# Side-chain swaps in a minibinder against a Pseudomonas DUF1828 domain-containing protein

Target sequence: MNCTHITEAFGLACTHINSGLVYLESPISLSFDGTLIGAYVQDIGQGRVRITDNADTLFHAMTMGVSPNANKAAKLAAIAADCHIALSESGELHASCAEKDVPYYMARFIEAASQISQACDAWRPAPISKFEKIVSKALRAGFPKRVKRDYEVQGASGHNLKFQFALDVESGNPQIIQTVSAQDDKPHWLSVYSTLGKMVDLKNAAPQARRLVILESANPQDVGKAASALAESASVLVFKTASQLIEDIRSLAA

Starting minibinder, 65 residues: MDEFTDEEIEEIAEEVYEALVNGELTMFELAVHLEDEYGVDDEELSKSQKRIIREAIQEAFQYLR

Folding the sequences together gives this model.
């Protein structure tokens, strides 16, 4: 066993793209999907190269539901900078260096991409229910380009209230929407009570706010109890079909 | 809502490529842009559909150099 044998075995896979471009793939993966971290190394003349991921790290974060705001984007840029790697305003991780310095900057690039993926994974939204996905698809089909997900508004308590959807947020009085799923043919009562609390808080802060709860279909008696509990604080619809939901929402606006 | 075909995703990917190259879009805006303009939920894309979009993005940044 010798150092040369070990270093050759601990290697980046190199793929030639063209005469001035290669792709280096590391054995280290991004935390959220197992994709191997890699970068292009491009000859930019005069013995210098550019190392770049072509924004691949942020692409993979996006596919996991992460959309950094300006504050989070600044934190990611700081992570990269600590590794001597730039995160551009367009979302590209990159560095330029002399060709002899590629081993250093490639190692730092892998470090930056790995740390960025870990930070993004910590920001990944909680999984959403199947019913929430069904309603989301229905709303987007019936109200194209009018649906905002994860809408925040300040309540009477001073807390920021988060709702799953809002229609027409630019109108000044959006339709605020929350869903309540069913479990074992009954409403999920923890969700009913948490939704009630949010809708009451919003009603107290902005009585004119348009508030809607969409209940997943379940046992009619239990759904009726959930609807009655929510009815003073919001409009309540029971989901039947996407088409019926859209018609019902349009009727509420009339 | 209907699932997207690979051909529909290829068309979307070409538009994303042009927007990135022209500086009309950044990666920080991409997820919102896909949902708002096309109704694409990025969590529901297939592996091949993600690869189509990924390749367009990588080509755009390669061009911008």
């Amino acid at each position: 066993m010798n150092c040369t044998h070990i270093t050759e075995a601990f290697g980046l896979a190199c793929t030639h793209i063209n005469s001035g471009l290669v792709y280096l793939e590391s054995p280290i993966s991004l935390s959220f999907d197992g994709t191997l971290i890699g970068a292009y190394v491009q000859d930019i003349g005069q013995g210098r190269v550019r190392i770049t991921d072509n924004a691949d790290t942020l692409f993979h974060a996006m596919t996991m539901g992460v959309s950094p705001n300006a504050n989070k984007a600044a934190k990611l840029a700081a992570i990269a900078a600590d590794c001597h790697i730039a995160l551009s305003e367009s979302g590209e991780l990159h560095a330029s260096c002399a060709e002899k310095d590629v081993p250093y900057y490639m190692a730092r690039f892998i470090e930056a991409a790995s740390q960025i993926s870990q930070a993004c994974d910590a920001w990944r939204p909680a999984p959403i229910s199947k019913f929430e996905k069904i309603v989301s698809k229905a709303l987007r089909a019936g109200f194209p380009k009018r649906v905002k997900r994860d809408y925040e508004v300040q309540g009477a308590s001073g807390h920021n209230l988060k709702f799953q959807f809002a229609l027409d947020v630019e109108s000044g009085n959006p339709q605020i929407i929350q869903t309540v799923s069913a479990q074992d043919d009954k409403p999920h009562w923890l969700s009913v009570y948490s939704t009630l609390g949010k809708m009451v808080d919003l009603k107290n802060a902005a009585p004119q706010a348009r508030r809607l709860v969409i209940l997943e279909s379940a046992n009619p008696q239990d759904v009726g109890k959930a609807a009655s509990a929510l009815a003073e604080s919001a409009s309540v619809l029971v989901f039947k079909t996407a088409s019926q939901l859209i018609e019902d929402i349009r009727s509420l606006a009339a | 809502m209907d699932e997207f075909t690979d051909e529909e995703i290829e068309e979307i990917a070409e538009e994303v490529y042009e927007a990135l190259v022209n500086g009309e879009l950044t990666m920080f805006e991409l997820a919102v842009h896909l949902e708002d303009e096309y109704g694409v939920d990025d969590e529901e894309l297939s592996k091949s559909q993600k690869r189509i979009i990924r390749e367009a993005i990588q080509e755009a940044f390669q061009y911008l150099r």

The site centred on a target helix displaying Leu58, Phe59, Met62 and Thr63. It was flanked by a polar patch around Tyr40, Arg50, Asn54 and Glu92, and by a basic region including Lys137, Arg140, Lys145 and Arg149. The binder met this surface mainly with its second and third helices and the adjoining loops.

Every structure and every gain or loss in binding was computed, and none was checked by experiment. Each round made a swap in the template, the best design up to that point.

## 1. K50N

K50N ranked lower than the starting template. Lys50, in the binder's third helix, had rested against target Thr63, and the variant could not be placed reliably. Asparagine lacks lysine's long hydrocarbon stem, so it may have fallen short of that threonine.

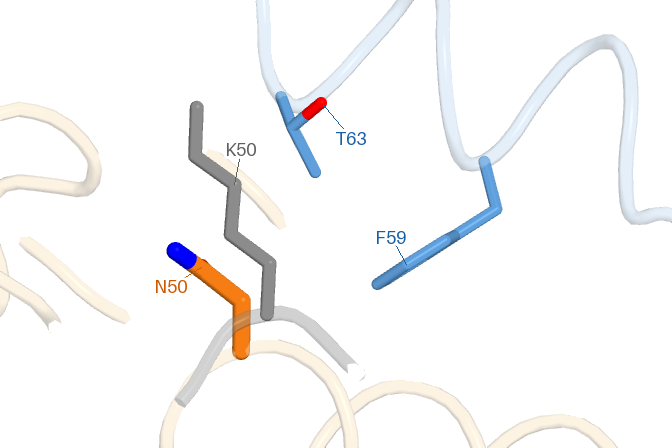
K50N is shown with target Phe59 and Thr63, with the old side chain in gray, the new one in orange and target residues in blue. Throughout, dashed lines are the polar contacts of just the one model drawn; the text goes by what most predictions agree on, which may be fewer bonds.

## 2. L30I

L30I was predicted to diminish binding. Leu30, in the binder's second helix, had packed against target Met62, but no dependable binding geometry emerged with isoleucine. The two side chains are equal in size and both nonpolar, which suggested a problem of shape: isoleucine branches closer to the backbone.

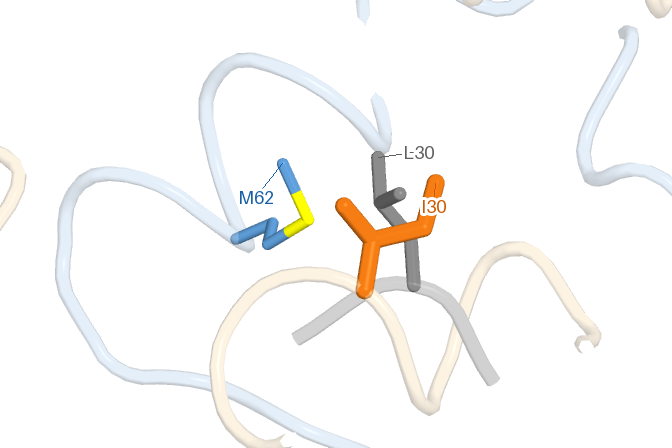
L30I is shown beside target Met62.

## 3. R65P

By the score, R65P was inferior. The binder's terminal Arg65 had hydrogen-bonded to target Gln42 and Asn54 while lying against Thr52 and the similarly charged Arg50. The variant's placement was uncertain. Proline removed the charge but offered no side-chain hydrogen bonds, probably a poor trade at this polar patch.

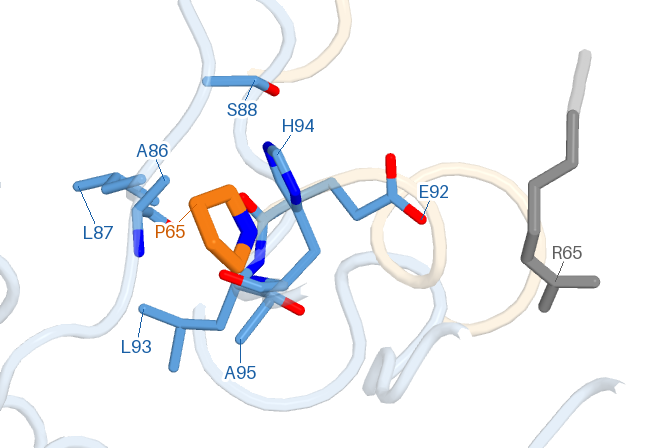
R65P is overlaid on the template's pose, with target Ala86, Leu87, Ser88 and Glu92 through Ala95.

## 4. E37L

E37L was expected to hurt. Glu37, in the binder's second helix, had formed a salt bridge with target Lys145. The leucine variant gave no trustworthy complex, though a nonpolar side chain could not have kept that charge pairing, which may explain the drop.

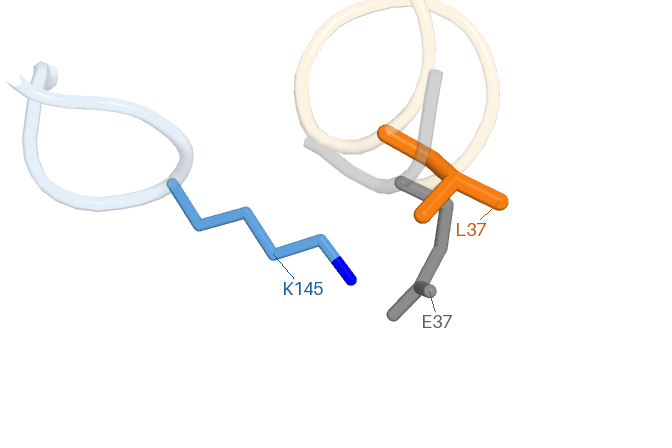
E37L is superimposed on the template's pose, with target Lys145.

## 5. R54K

The R54K swap ranked below the template. In the binder's third helix, Arg54 had both paired with target Asp56 and leaned on Phe59. Lysine preserved the charge, yet its binding mode was unresolved. Arginine's longer reach and flat guanidinium group may have been needed to serve both partners.

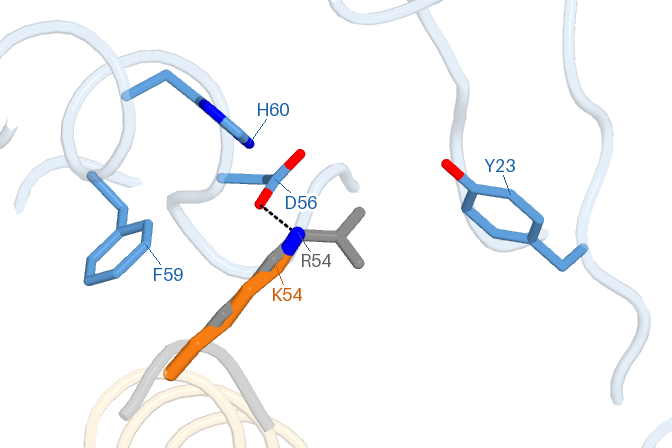
R54K is shown among target Tyr23, Asp56, Phe59 and His60.

## 6. Q58L

Predicted binding diminished with Q58L. Gln58, in the binder's third helix, had hydrogen-bonded to target Tyr40 and contacted Asn54. No reliable pose was found for the variant. Leucine has no polar group to offer a tyrosine hydroxyl, a plausible handicap here.

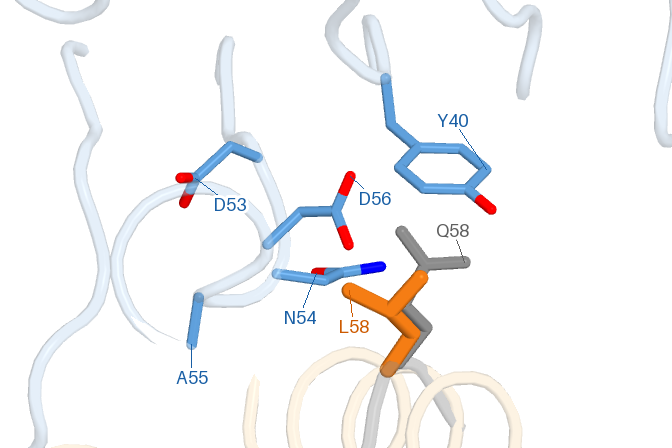
Q58L is laid onto the template's pose, with target Tyr40 and Asp53 through Asp56.

## 7. F61H

F61H came out inferior by the score. Phe61, late in the binder's third helix, had nestled against target Asn54, Ala55, Ser90 and Glu92. Histidine's smaller, more polar ring may have filled that space less well, although the modelled complex was too uncertain to show this.

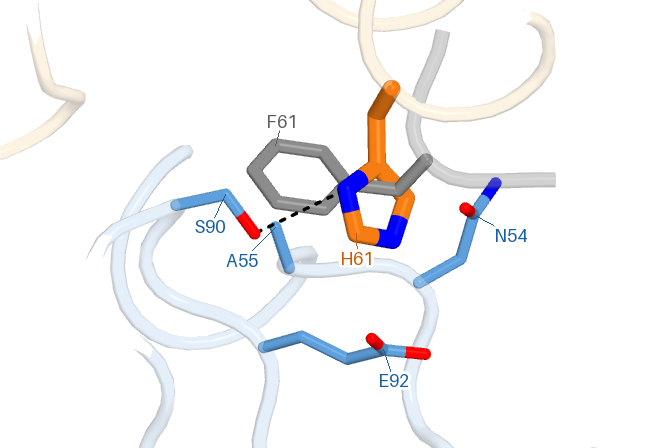
F61H is shown with target Asn54, Ala55, Ser90 and Glu92.

## 8. E37R

E37R ranked lower. It put a positive charge where binder Glu37 had paired with target Lys145, and the variant had no well-defined placement. Repulsion was possible, but neutral leucine had also fared worse, so loss of the acid was the simpler shared explanation.

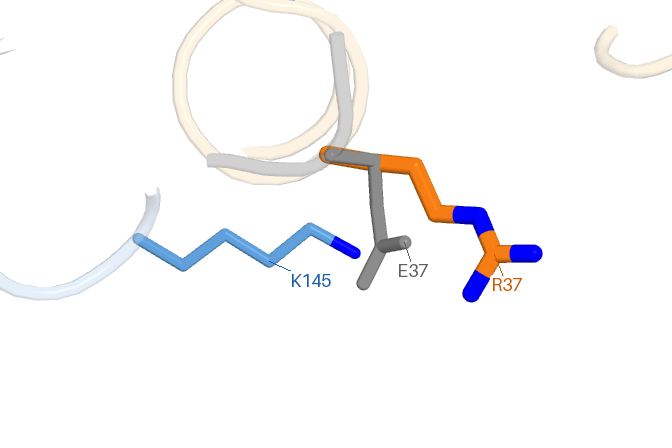
E37R is overlaid on the template's pose, with target Lys145.

## 9. A31V

A31V was expected to hurt binding, leaving the starting design as the template. Ala31, in the binder's second helix, had sat against target Met62 alongside binder Leu30. The variant could not be positioned with confidence. Valine's extra bulk may have crowded the methionine, and it is also less favorable in a helix.

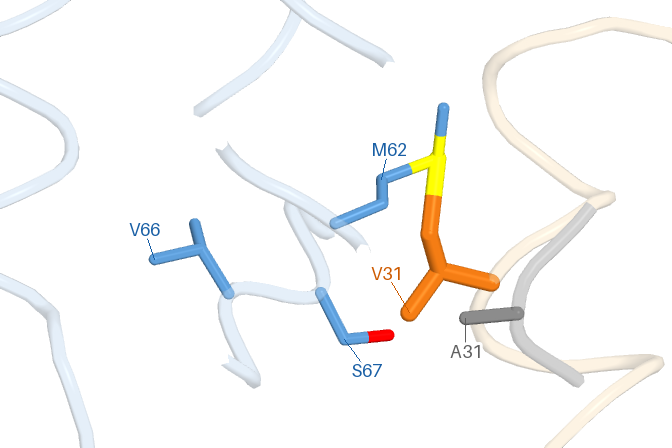
A31V is shown with target Met62, Val66 and Ser67.

## 10. E43T

E43T ranked far higher and became the template. Glu43, in the loop between the binder's second and third helices, had only grazed target Thr63, and Thr43 lightly brushed Met62 through Gly65. Elsewhere, binder Glu35 gained a hydrogen bond to the backbone of target Arg149, while binder Glu44 lost its salt bridge to Lys137.

These modest changes did not explain so large a gain. A compact, neutral residue may have let the loop settle more easily beside an uncharged stretch of the target.

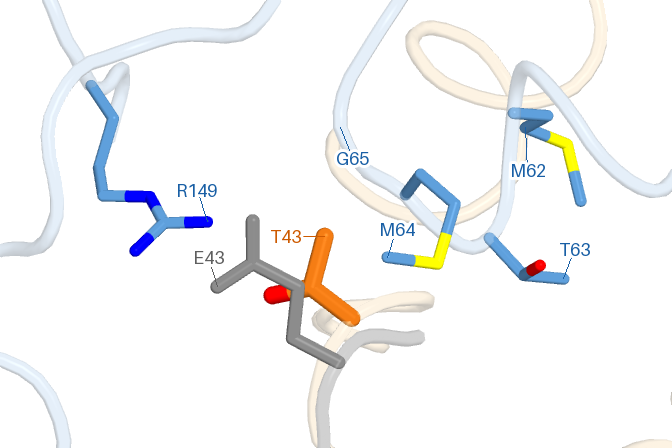
E43T is shown with target Met62, Thr63, Met64, Gly65 and Arg149.

## 11. I57V

I57V ranked about level with the template and was not kept. In the binder's third helix, valine still reached target Phe59, as isoleucine had. Binder Asp36 gained a salt bridge to target Arg140, while binder Met27 lost contact with Ala55. The hydrogen bonds from binder Glu35 to the Arg149 backbone and from binder Gln58 to Tyr40 also disappeared. These shifts either offset one another or mattered little.

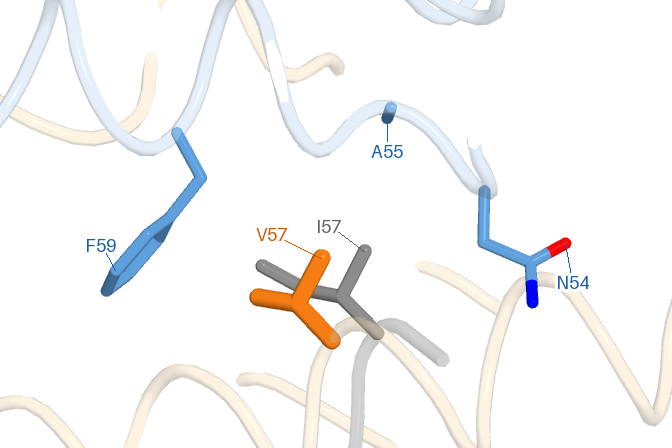
I57V is shown with target Asn54, Ala55 and Phe59.

## 12. D41E

D41E was predicted to diminish binding sharply. Asp41, in the binder's loop, had formed a salt bridge with target Arg149, whereas Glu41 lay against Gly65. Binder Asp42 left target Met62, took over the pairing with Arg149 and hydrogen-bonded to Ser136. Binder Glu35 traded its backbone hydrogen bond with Arg149 for one with Arg140. A single added methylene thus appeared to rearrange the loop, and the new polar contacts may not have repaid the lost packing on Met62.

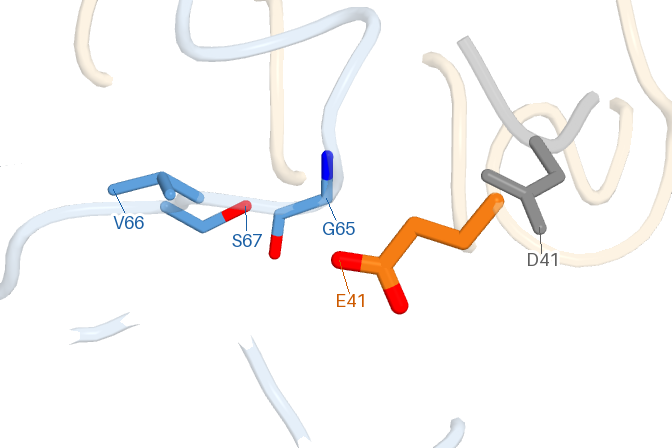
D41E is shown with target Gly65, Val66 and Ser67, with the old binder laid onto the new pose.

## 13. E3D

The ranking was essentially unchanged by E3D, and the template stayed. Glu3, near the binder's amino terminus, had only skimmed target Lys137, and the shorter aspartate made no lasting contact. Binder Glu35 again lost its hydrogen bond to the Arg149 backbone at no evident cost, arguing against that bond as the source of the gain in round 10.

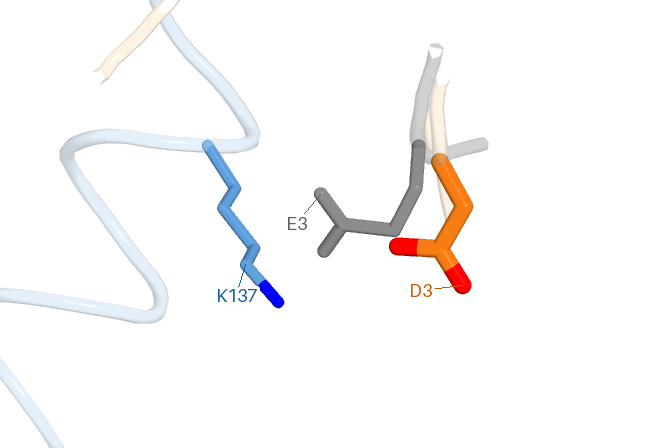
E3D is shown with target Lys137.

## 14. R65N

R65N was superior by the score and was carried forward. In the template, binder Arg65 had formed a salt bridge with target Glu92 but pressed close to the positive Arg50. Asn65 stayed against Arg50 and hydrogen-bonded to it, as well as to Asn54 and Glu92. Binder Gln62 gained hydrogen bonds to target Gln42 and Asn54, while binder Gln58 lost its bond to Asn54.

A neutral amide can both donate and accept hydrogen bonds. It probably relieved the repulsion while still engaging the polar patch, which proline's side chain could not have done.

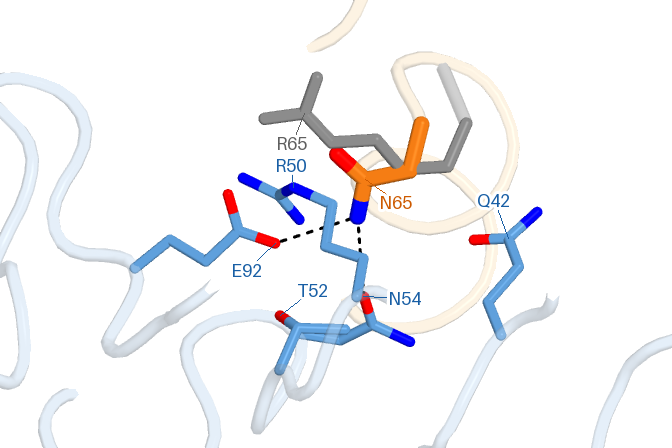
R65N is shown among target Gln42, Arg50, Thr52, Asn54 and Glu92.

## 15. D42L

D42L was expected to help and joined the template. Both side chains at this binder loop position packed against target Met62, but leucine likely suited the methionine better, with no charge to strip of water. Binder Met27 gained packing against target Ser90, and binder Phe28 exchanged Glu89 for Asn69 as a neighbor. Binder Asp41 lost its salt bridge to Arg149, so losing that bridge was unlikely by itself to explain round 12.

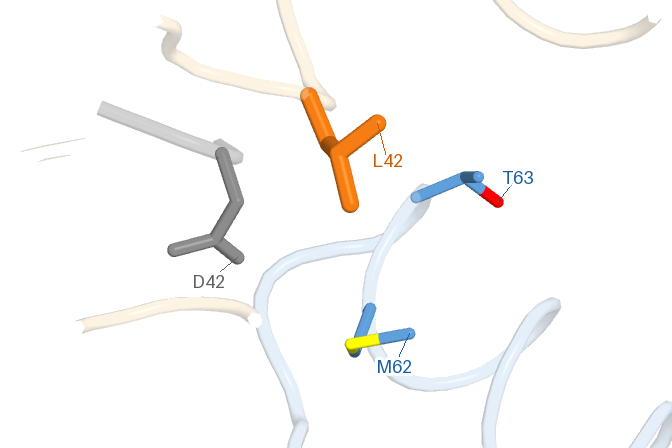
D42L is shown beside target Met62 and Thr63.

## 16. Q58W

Q58W was comparable by the score and was not adopted. Like glutamine, binder Trp58 hydrogen-bonded to target Tyr40 and contacted Asn54. Its ring also packed against Leu21 and Tyr40, and binder Gln62 gained packing against Asn54, with no net benefit. Tryptophan's ring nitrogen may explain why it was tolerated when leucine was not, though leucine was tried on an earlier template and round 11 had lost the Tyr40 bond without penalty.

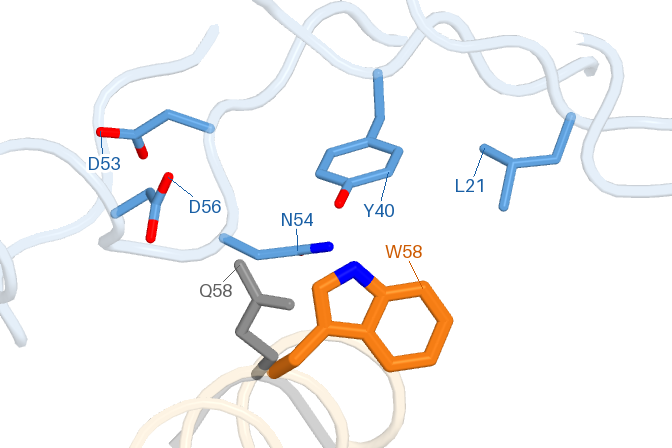
Q58W is shown with target Leu21, Tyr40, Asp53, Asn54 and Asp56.

## The best design and what the target favored

The best design carried D42L+E43T+R65N. It ranked far higher than the start, and its interface was predicted with confidence.

Final sequence: MDEFTDEEIEEIAEEVYEALVNGELTMFELAVHLEDEYGVDLTELSKSQKRIIREAIQEAFQYLN

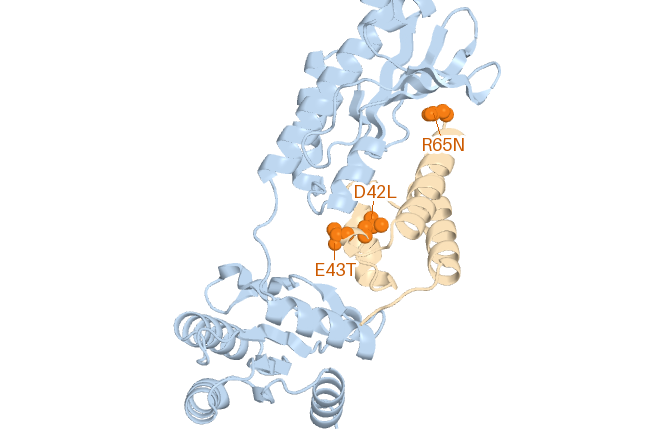
The final complex is shown with the target in pale blue, the binder in pale orange and the side chains of D42L+E43T+R65N as orange spheres.

The predictions favored a closely fitted nonpolar core. Binder Leu30, Ala31 and Leu42 covered target Met62, where early-branching replacements at 30 and 31 were disfavored. Binder Ile53, Arg54 and Ile57 covered Phe59, with valine tolerated at 57. Binder Met27 and Phe28 packed around target Leu58 and Gly91, and Met27 made a backbone hydrogen bond with Ser90, but neither position was varied.

Along the third helix, the preferred binder residues were lysine at 50 against Thr63, arginine at 54 for Asp56, a side chain capable of hydrogen bonding at 58, and phenylalanine at 61. At 65, facing target Arg50 and Glu92, a neutral amide outranked arginine, and proline was one to avoid.

The target's basic region was met by acids, with binder Glu35 pairing with Arg140 and Arg149, Asp36 with Lys148, and Glu44 with Lys133. Glutamate also beat leucine and arginine at binder position 37, although its salt bridge was absent from the final model. Where the binder's loop approached Met62 and Thr63, the predictions favored keeping the short aspartate at 41 and replacing the next acids with uncharged side chains, leucine at 42 and threonine at 43.